The target is an RTX toxin-activating lysine-acyltransferase from Enterobacterales, possibly a single domain of it.

Target sequence: MSEWQQRILPSFELNQFCYYEDEHGHPIAFCNWAFLSEQNRDELLSGERELIHTDWRSGPHIFFPEMIAPFGHGREVARDLRRRVFLPWKGQKACTVRGKLDVQNNRCIRQVQWFFV

Starting antibody Fv, numbered sequentially along each chain: VH: EVQLLESGGGLVQPGGSLRLSCAASGLIIDKYEMTWVRQAPGKGLEWVSGITAYGSYAYYADSVKGRFTISRDNSKNTLYLQMNSLRAEDTAVYYCAKIRNGPYTIDYWGQGTLVTVSS VL: DIQMTQSPSSLSASVGDRVTITCRSSQGTSYFLAWYQQKPEKAPQSLIYAVSYLHSGVPSRFSGSGSGTDFTLTISNLQPEDFATYYCQQAIHYPLTFGGGTKVEIK

In silico complex, binder last:
């Protein structure tokens, strides 16, 4: 199962993504999300396994597999998510996993980040 | 005006087959999950099946799994339900419905088409 | 499967009354909870989504509330056109399931 089939395709099928362009039509940001059961969230956050399509609508817990804003638009994306996309979920806890550089050991480690939408 | 118009219902013998169609107008369905919901005479609402926007995943109630097949043709703006091995308990009005993008509840319902399974 | 238990199954009320219908789910539904209205011999129509948000064109006398497993539809100042059957529905995971319905009848 490719990363595209695991991490991207289900979000398009379920319309659980946002895609942003500049005024000229150039892509500037992308994010997607899954609604996970507690068990699925715990398994995915632990690193025990990868996403499968049946995870994406399995429960109430918000998880962002991809949050990509490489040109400095992260604040605008977060604002749009809170004020428009997740307005019914206002104040609910969400999470993502990101890489953090461990400079002392010259390696990337995974870090769970928790936040509120 | 958004309209979902079901067709293909009728009287059929037990063990028979029917194919329901739902033609959408005033709405392009290719970005939305679509679903079938049925209502037996004098009874409540029962979800039957759903299909994702591009058709990659389909879901079924246990009572119809293996007998019914949901499909869509986005180029014709149409949803289908192939019903095989019909039973008396499948007698119902069948509604086509459009799912909103999050929180995935129904925002538009069709008029319904009656399926009667009787010897 | 998530079971949706709706109460009462029927009620009688007069125009102008405030009525309350409850819906309990067997598991938490978060904000994946809707209410539908169905008049006799008609298809259902969408009333409320995400627990408390009114569908377009729905009068403000309708309101929804609740969290976790317990949800409420309230109709303030009941009007003649509100005599119908009301269904709750969860959409948190498949199969999607409905409450058994609450018939609101004129007293």
């Amino acid at each position: 199962m490719s990363e595209w089939q695991q991490r991207i395709l289900p979000s398009f099928e379920l319309n659980q993504f946002c895609y942003y362009e500049d005024e000229h039509g150039h892509p500037i940001a992308f994010c997607n999300w899954a609604f996970l059961s507690e068990q699925n969230r715990d398994e995915l956050l632990s690193g025990e396994r990868e996403l499968i399509h049946t995870d994406w609508r399995s429960g109430p817990h918000i998880f962002f597999p991809e949050m990509i804003a490489p040109f400095g638009h992260g604040r605008e994306v977060a604002r749009d998510l809170r004020r428009r996309v997740f307005l019914p979920w206002k104040g609910q806890k969400a999470c993502t996993v990101r890489g953090k550089l461990d400079v002392q050991n010259n390696r990337c480690i995974r870090q769970v980040q928790w936040f509120f939408v | 005006e958004v309209q979902l118009l079901e067709s293909g219902g009728g009287l059929v013998q037990p063990g028979g087959s029917l194919r329901l169609s739902c033609a959408a107008s005033g709405l392009i369905i290719d970005k939305y999950e679509m679903t079938w919901v049925r209502q037996a005479p004098g009874k409540g609402l029962e979800w039957v099946s759903g299909i994702t926007a591009y058709g990659s995943y389909a879901y079924y109630a246990d009572s119809v799994k293996g007998r019914f097949t949901i499909s869509r043709d986005n180029s014709k703006n149409t949803l289908y339900l192939q019903m095989n091995s019909l039973r008396a308990e499948d007698t119902a009005v069948y509604y086509c419905a459009k799912i909103r993008n999050g929180p995935y509840t129904i925002d538009y319902w069709g008029q319904g088409t009656l399926v009667t399974v009787s010897s | 499967d998530i079971q949706m238990t709706q109460s009462p199954s029927s009620l009688s009320a007069s125009v102008g009354d405030r009525v309350t219908i409850t819906c309990r789910s067997s598991q938490g539904t978060s904000y994946f909870l809707a209410w539908y209205q169905q008049k006799p011999e008609k298809a259902p129509q969408s009333l409320i989504y995400a627990v408390s948000y009114l569908h377009s064109g729905v009068p403000s006398r309708f309101s929804g509330s609740g969290s976790g497993t317990d949800f409420t539809l309230t109709i303030s100042n009941l009007q003649p056109e509100d005599f119908a059957t009301y269904y709750c529905q969860q959409a948190i995971h498949y199969p999607l399931t409905f409450g058994g319905g609450t018939k609101v009848e004129i007293k």

All structures and binding outcomes here are predicted rather than measured.

The first variant carries L:p.Tyr31Lys in CDR-L1 (H: and L: mark the binder's heavy and light chains; target residues have no prefix). The original tyrosine rests against Pro88 and Trp89. With this replacement in the binder, predicted affinity rises, and the variant becomes the parent, the best design so far. Lysine keeps both contacts, although hydrogen bonds from H:Tyr104 to the Leu14 backbone and from the L:Ala91 backbone to Arg57 disappear. A slender, flexible side chain may fit here better than a ring, but the contacts do not explain the gain.

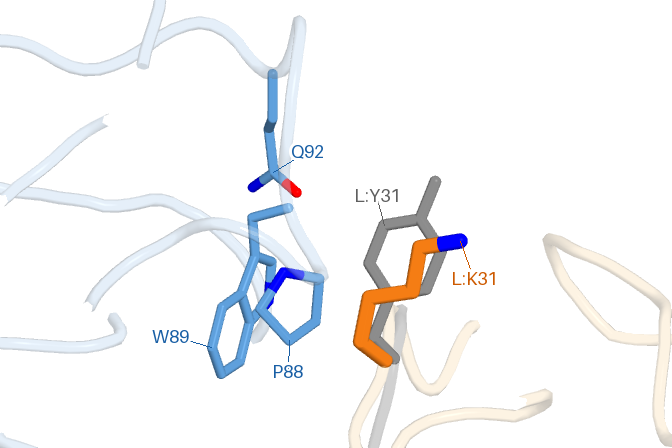
L:p.Tyr31Lys beside Pro88, Trp89 and Gln92, with the old side chain gray, the new one orange and target residues blue. Only one of the repeated predictions is pictured each time, with dashes for its possible hydrogen bonds; some don't hold up in repeat predictions, and the text doesn't count them.

L:p.Phe32Arg replaces a CDR-L1 ring that lies against Phe35 and Trp89. The prediction marks it as affinity-reducing, and the parent is retained. Arginine still touches both residues and hydrogen-bonds to the Gly59 backbone, but sits near Arg57. Elsewhere, hydrogen bonds rearrange and H:Pro103 loses Trp89. Charge repulsion and the loss of a nonpolar ring among aromatic neighbors probably both contribute.

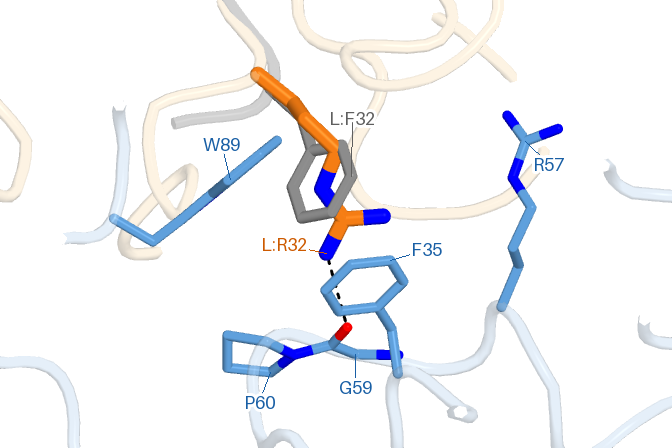
L:p.Phe32Arg with target Phe35, Arg57, Gly59, Pro60 and Trp89.

H:p.Ala53Val alters a CDR-H2 residue that meets Glu13 through a hydrogen bond between their backbones. The variant is predicted to associate far more readily than the parent and takes its place. Valine preserves the bond and also packs against Glu13, suggesting that its branched side chain fills space that alanine leaves empty.

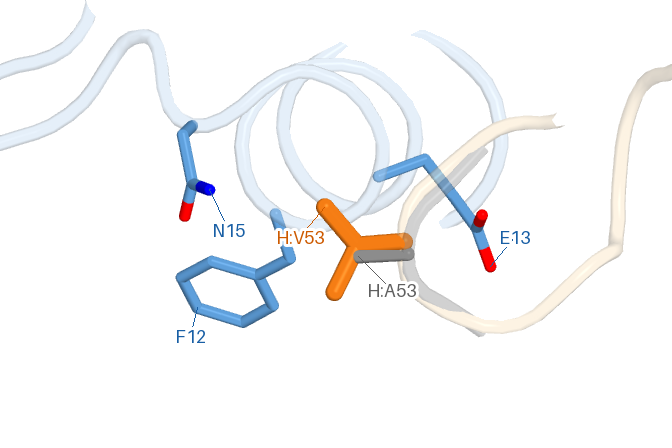
H:p.Ala53Val with target Phe12, Glu13 and Asn15.

H:p.Tyr54Arg changes the adjacent CDR-H2 residue, which contacts Phe12 and Glu13 and hydrogen-bonds to Glu13 through its backbone. Calculations indicate that the replacement disfavors complex formation, so it is not kept. Arginine retains the Glu13 interactions but loses Phe12 and forms no salt bridge. An aromatic ring apparently serves better here than a positive charge, even beside a glutamate.

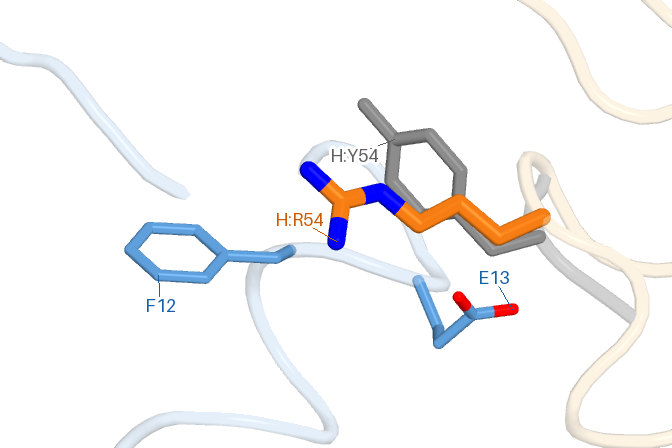
H:p.Tyr54Arg with target Phe12 and Glu13.

L:p.Ile92Leu exchanges a CDR-L3 side chain lying on Gly59 and Pro60 for its isomer. Its computed classification is affinity-neutral, and the parent stands. Leucine touches the same residues, so this target loop seems to accept either branching pattern.

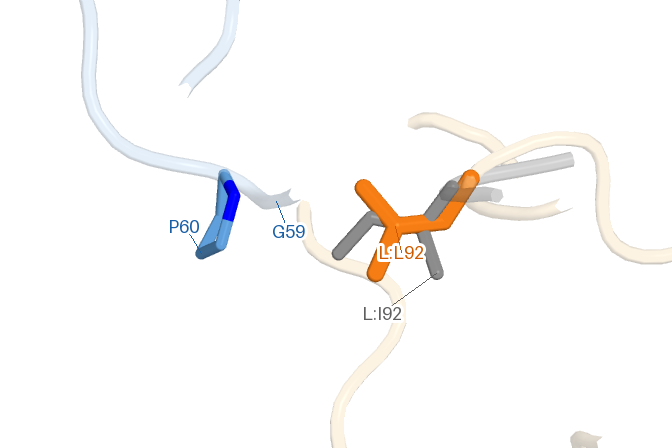
L:p.Ile92Leu with target Gly59 and Pro60.

L:p.Lys31Trp replaces the CDR-L1 lysine that contacts Pro88 and Trp89. When tryptophan is introduced, predicted affinity falls sharply, and lysine stays. The new ring touches Trp89 and Gln92 but leaves Pro88, while L:Ser30 loses its hydrogen bond to Trp89. Together with the tyrosine result, this suggests that bulky aromatics fit this position poorly.

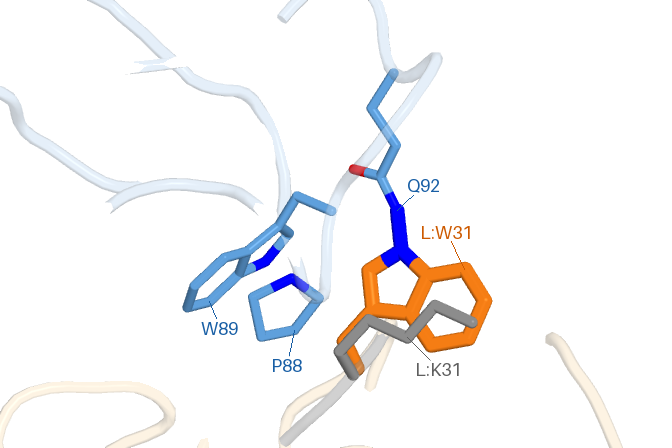
L:p.Lys31Trp with target Pro88, Trp89 and Gln92.

L:p.Ala91Gly removes the methyl group from a CDR-L3 residue with no persistent target contact in the parent. The replacement is annotated as strongly affinity-reducing in the prediction and is dropped. Glycine likewise makes no lasting contact. H:Glu33 gains Leu14, but L:Ser30 loses its bond to Trp89 and L:Lys31 loses Pro88. The effect is probably indirect, with flexible glycine unsettling the light-chain loops.

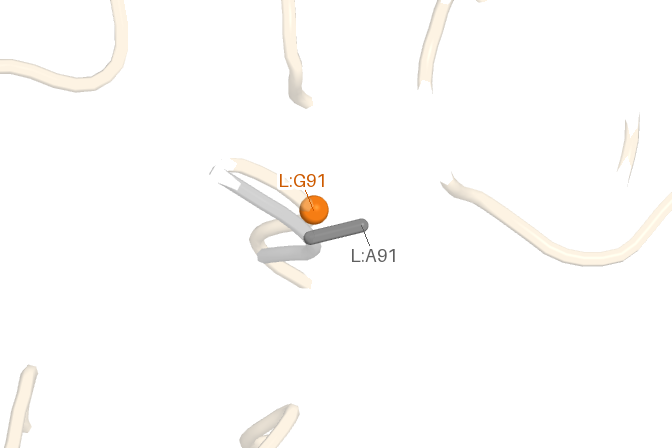
L:p.Ala91Gly, with no target residue near enough to be drawn.

L:p.Phe32Tyr adds a hydroxyl to the CDR-L1 ring that meets Phe35 and Trp89. This variant is expected to associate far less readily than the parent, which is retained. Tyrosine keeps those contacts, adds Pro60 and Gln92, and hydrogen-bonds to Gln92 and the Pro60 backbone. Other contacts also appear, but H:Tyr104 no longer packs against Gln16 or Phe35, and L:Ser30 loses its bond to Trp89. Accommodating the hydroxyl may shift the interface at a cost that the added contacts cannot repay.

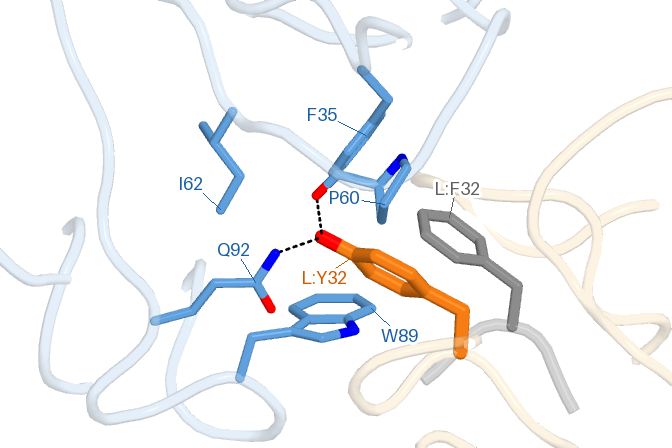
L:p.Phe32Tyr with target Phe35, Pro60, Ile62, Trp89 and Gln92.

L:p.His93Leu replaces a CDR-L3 histidine resting on Ser58. By calculation, it favors complex formation, and the variant becomes the parent. Leucine also rests on Ser58, so the contacts leave the gain unexplained. A nonpolar side chain may simply be easier to withdraw from water.

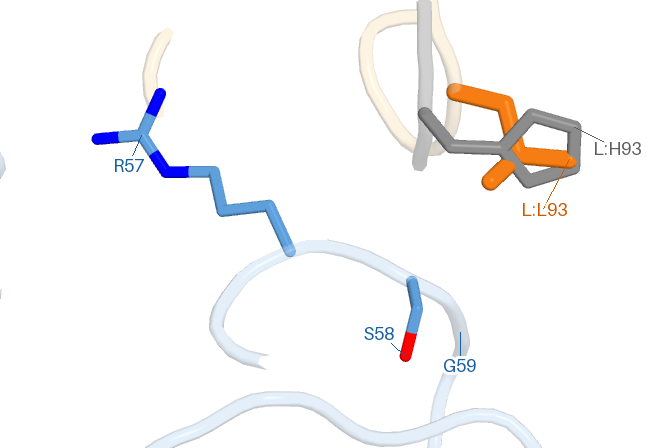
L:p.His93Leu with target Arg57, Ser58 and Gly59.

H:p.Tyr54Pro replaces the CDR-H2 tyrosine that packs against Phe12 and Glu13 and bonds to Glu13 through its backbone. It is classified as strongly affinity-reducing by prediction and is discarded. No reliable bound arrangement emerges, so new contacts cannot be assigned. Proline lacks both the aromatic ring and a backbone amide hydrogen, and its rigidity may distort the loop around Glu13.

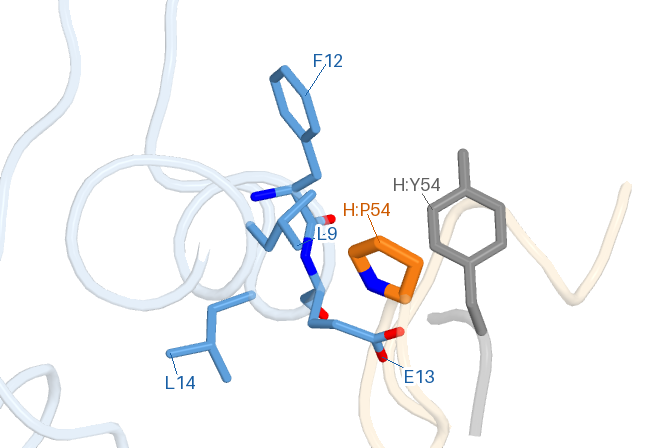
H:p.Tyr54Pro overlaid on the parent's pose, with target Leu9, Phe12, Glu13 and Leu14.

The next variant combines H:p.Lys31Tyr and H:p.Glu33Gln in CDR-H1, H:p.Tyr57Phe in CDR-H2 and L:p.Tyr53Phe in CDR-L2. In the parent, the H:Lys31 backbone bonds to Asn15, H:Glu33 forms a salt bridge with Arg57, H:Tyr57 contacts Glu13 and His53, and L:Tyr53 contacts Leu87 and Pro88. When these replacements enter together, predicted affinity falls, and none is kept. H:Gln33 gives up the salt bridge, instead touching Leu14 and bonding to its backbone. The other replaced positions keep their contacts, and hydrogen bonds appear at H:Tyr104 and L:Ala91. The lost charge pair is a plausible cause, although no variant isolates it.

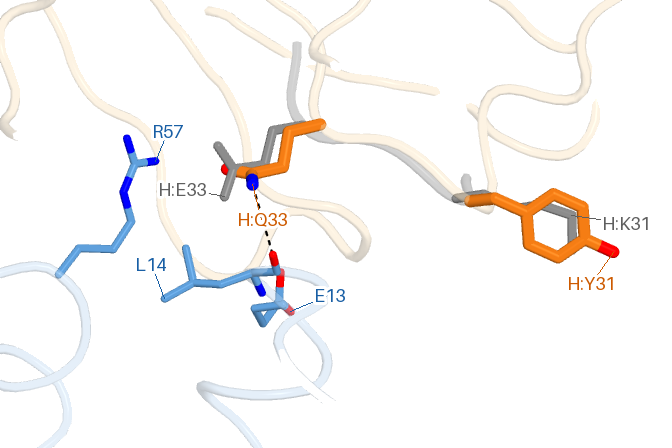
H:p.Glu33Gln and H:p.Lys31Tyr with target Glu13, Leu14 and Arg57.

H:p.Tyr57Asn changes the CDR-H2 ring lying against Glu13 and His53. Its computed annotation is affinity-reducing, and the parent is unchanged. Asparagine only grazes these residues, probably because it is too short to supply the ring's packing surface.

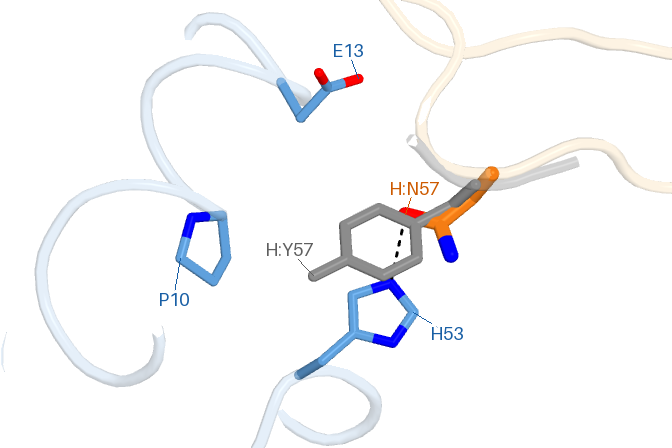
H:p.Tyr57Asn with target Pro10, Glu13 and His53.

Another variant combines H:p.Tyr57Gly in CDR-H2, H:p.Tyr104Phe in CDR-H3, L:p.Ser30Arg in CDR-L1 and L:p.Leu93Ile in CDR-L3. Beforehand, H:Tyr57 touches Glu13 and His53, while H:Tyr104 bonds to the Asn15 backbone and packs against Gln16, Phe35 and Arg57. L:Ser30 touches Pro60 and bonds to Trp89, and L:Leu93 meets Ser58. The variant is predicted to associate far less readily than the parent and is set aside. It cannot be placed on the target with confidence. Removing a packing ring and hydrogen-bonding hydroxyls while adding a bulky charge could weaken several patches at once, but the individual effects are unresolved.

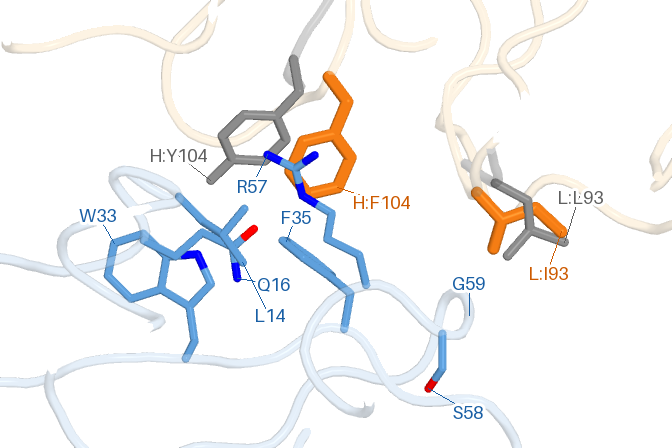
H:p.Tyr104Phe and L:p.Leu93Ile with target residues including Gln16, Phe35, Arg57 and Ser58.

A further variant combines H:p.Ser56Leu in CDR-H2, H:p.Gly102Leu and H:p.Tyr104Asn in CDR-H3, and L:p.Ile92Leu in CDR-L3. In the parent, H:Ser56 touches Glu13 and bonds to it through both backbone and side chain, while H:Gly102 has no stable contact. H:Tyr104 bonds to the Asn15 backbone and touches Gln16, Phe35 and Arg57, and L:Ile92 lies on Gly59 and Pro60. Calculations indicate that the combination favors complex formation, and it becomes the parent. H:Leu56 loses the side-chain bond, keeps the other Glu13 interactions and reaches Leu9. H:Leu102 settles against Phe35, Val85, Phe86 and Trp89, H:Asn104 retains only Arg57, and L:Leu92 keeps both contacts. New hydrophobic packing plausibly outweighs the lost interactions, but no single replacement can be credited. Only L:p.Ile92Leu has been tested alone, with a neutral prediction in an earlier parent.

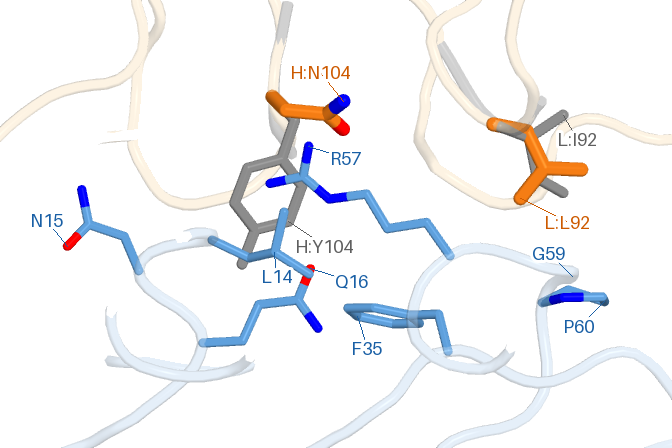
H:p.Tyr104Asn and L:p.Ile92Leu with target residues including Asn15, Gln16, Phe35, Arg57, Gly59 and Pro60.

This variant is the best overall, with a confidently modelled interface and predicted binding far better than that of the starting Fv. It carries H:p.Ala53Val, H:p.Ser56Leu, H:p.Gly102Leu, H:p.Tyr104Asn, L:p.Tyr31Lys, L:p.Ile92Leu and L:p.His93Leu.

Final sequence: VH: EVQLLESGGGLVQPGGSLRLSCAASGLIIDKYEMTWVRQAPGKGLEWVSGITVYGLYAYYADSVKGRFTISRDNSKNTLYLQMNSLRAEDTAVYYCAKIRNLPNTIDYWGQGTLVTVSS VL: DIQMTQSPSSLSASVGDRVTITCRSSQGTSKFLAWYQQKPEKAPQSLIYAVSYLHSGVPSRFSGSGSGTDFTLTISNLQPEDFATYYCQQALLYPLTFGGGTKVEIK

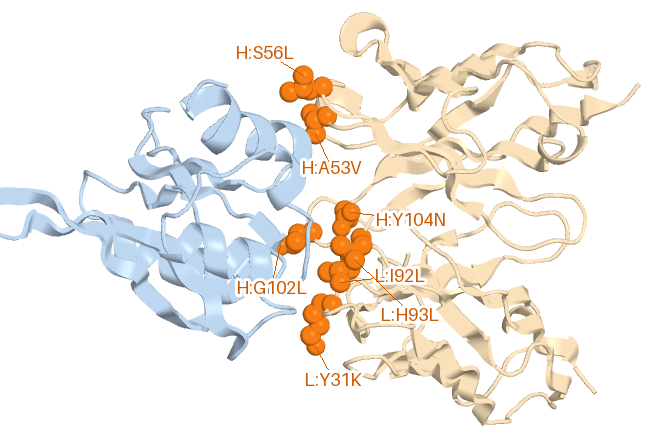
The whole final complex, with the target pale blue, the binder pale orange and side chains that differ from the start as orange spheres.

Around target Glu13, the predictions favor a CDR-H2 loop that offers backbone hydrogen bonds, with a small branched side chain at H:53 and aromatic rings at H:54 and H:57. At Phe35, Pro88 and Trp89, they favor phenylalanine at L:32 and a flexible lysine at L:31. Along Arg57 to Pro60, the best design has a salt bridge from H:Glu33, a hydrogen bond from L:Tyr94 and aliphatic side chains at L:92 and L:93. Leucines at H:56 and H:102, which reach nonpolar target surface, and asparagine at H:104 are supported only in combination. The predictions disfavor large aromatics at L:31, arginine or tyrosine at L:32, glycine at L:91, arginine or proline at H:54, a short side chain at H:57 and, less certainly, loss of the charge at H:33.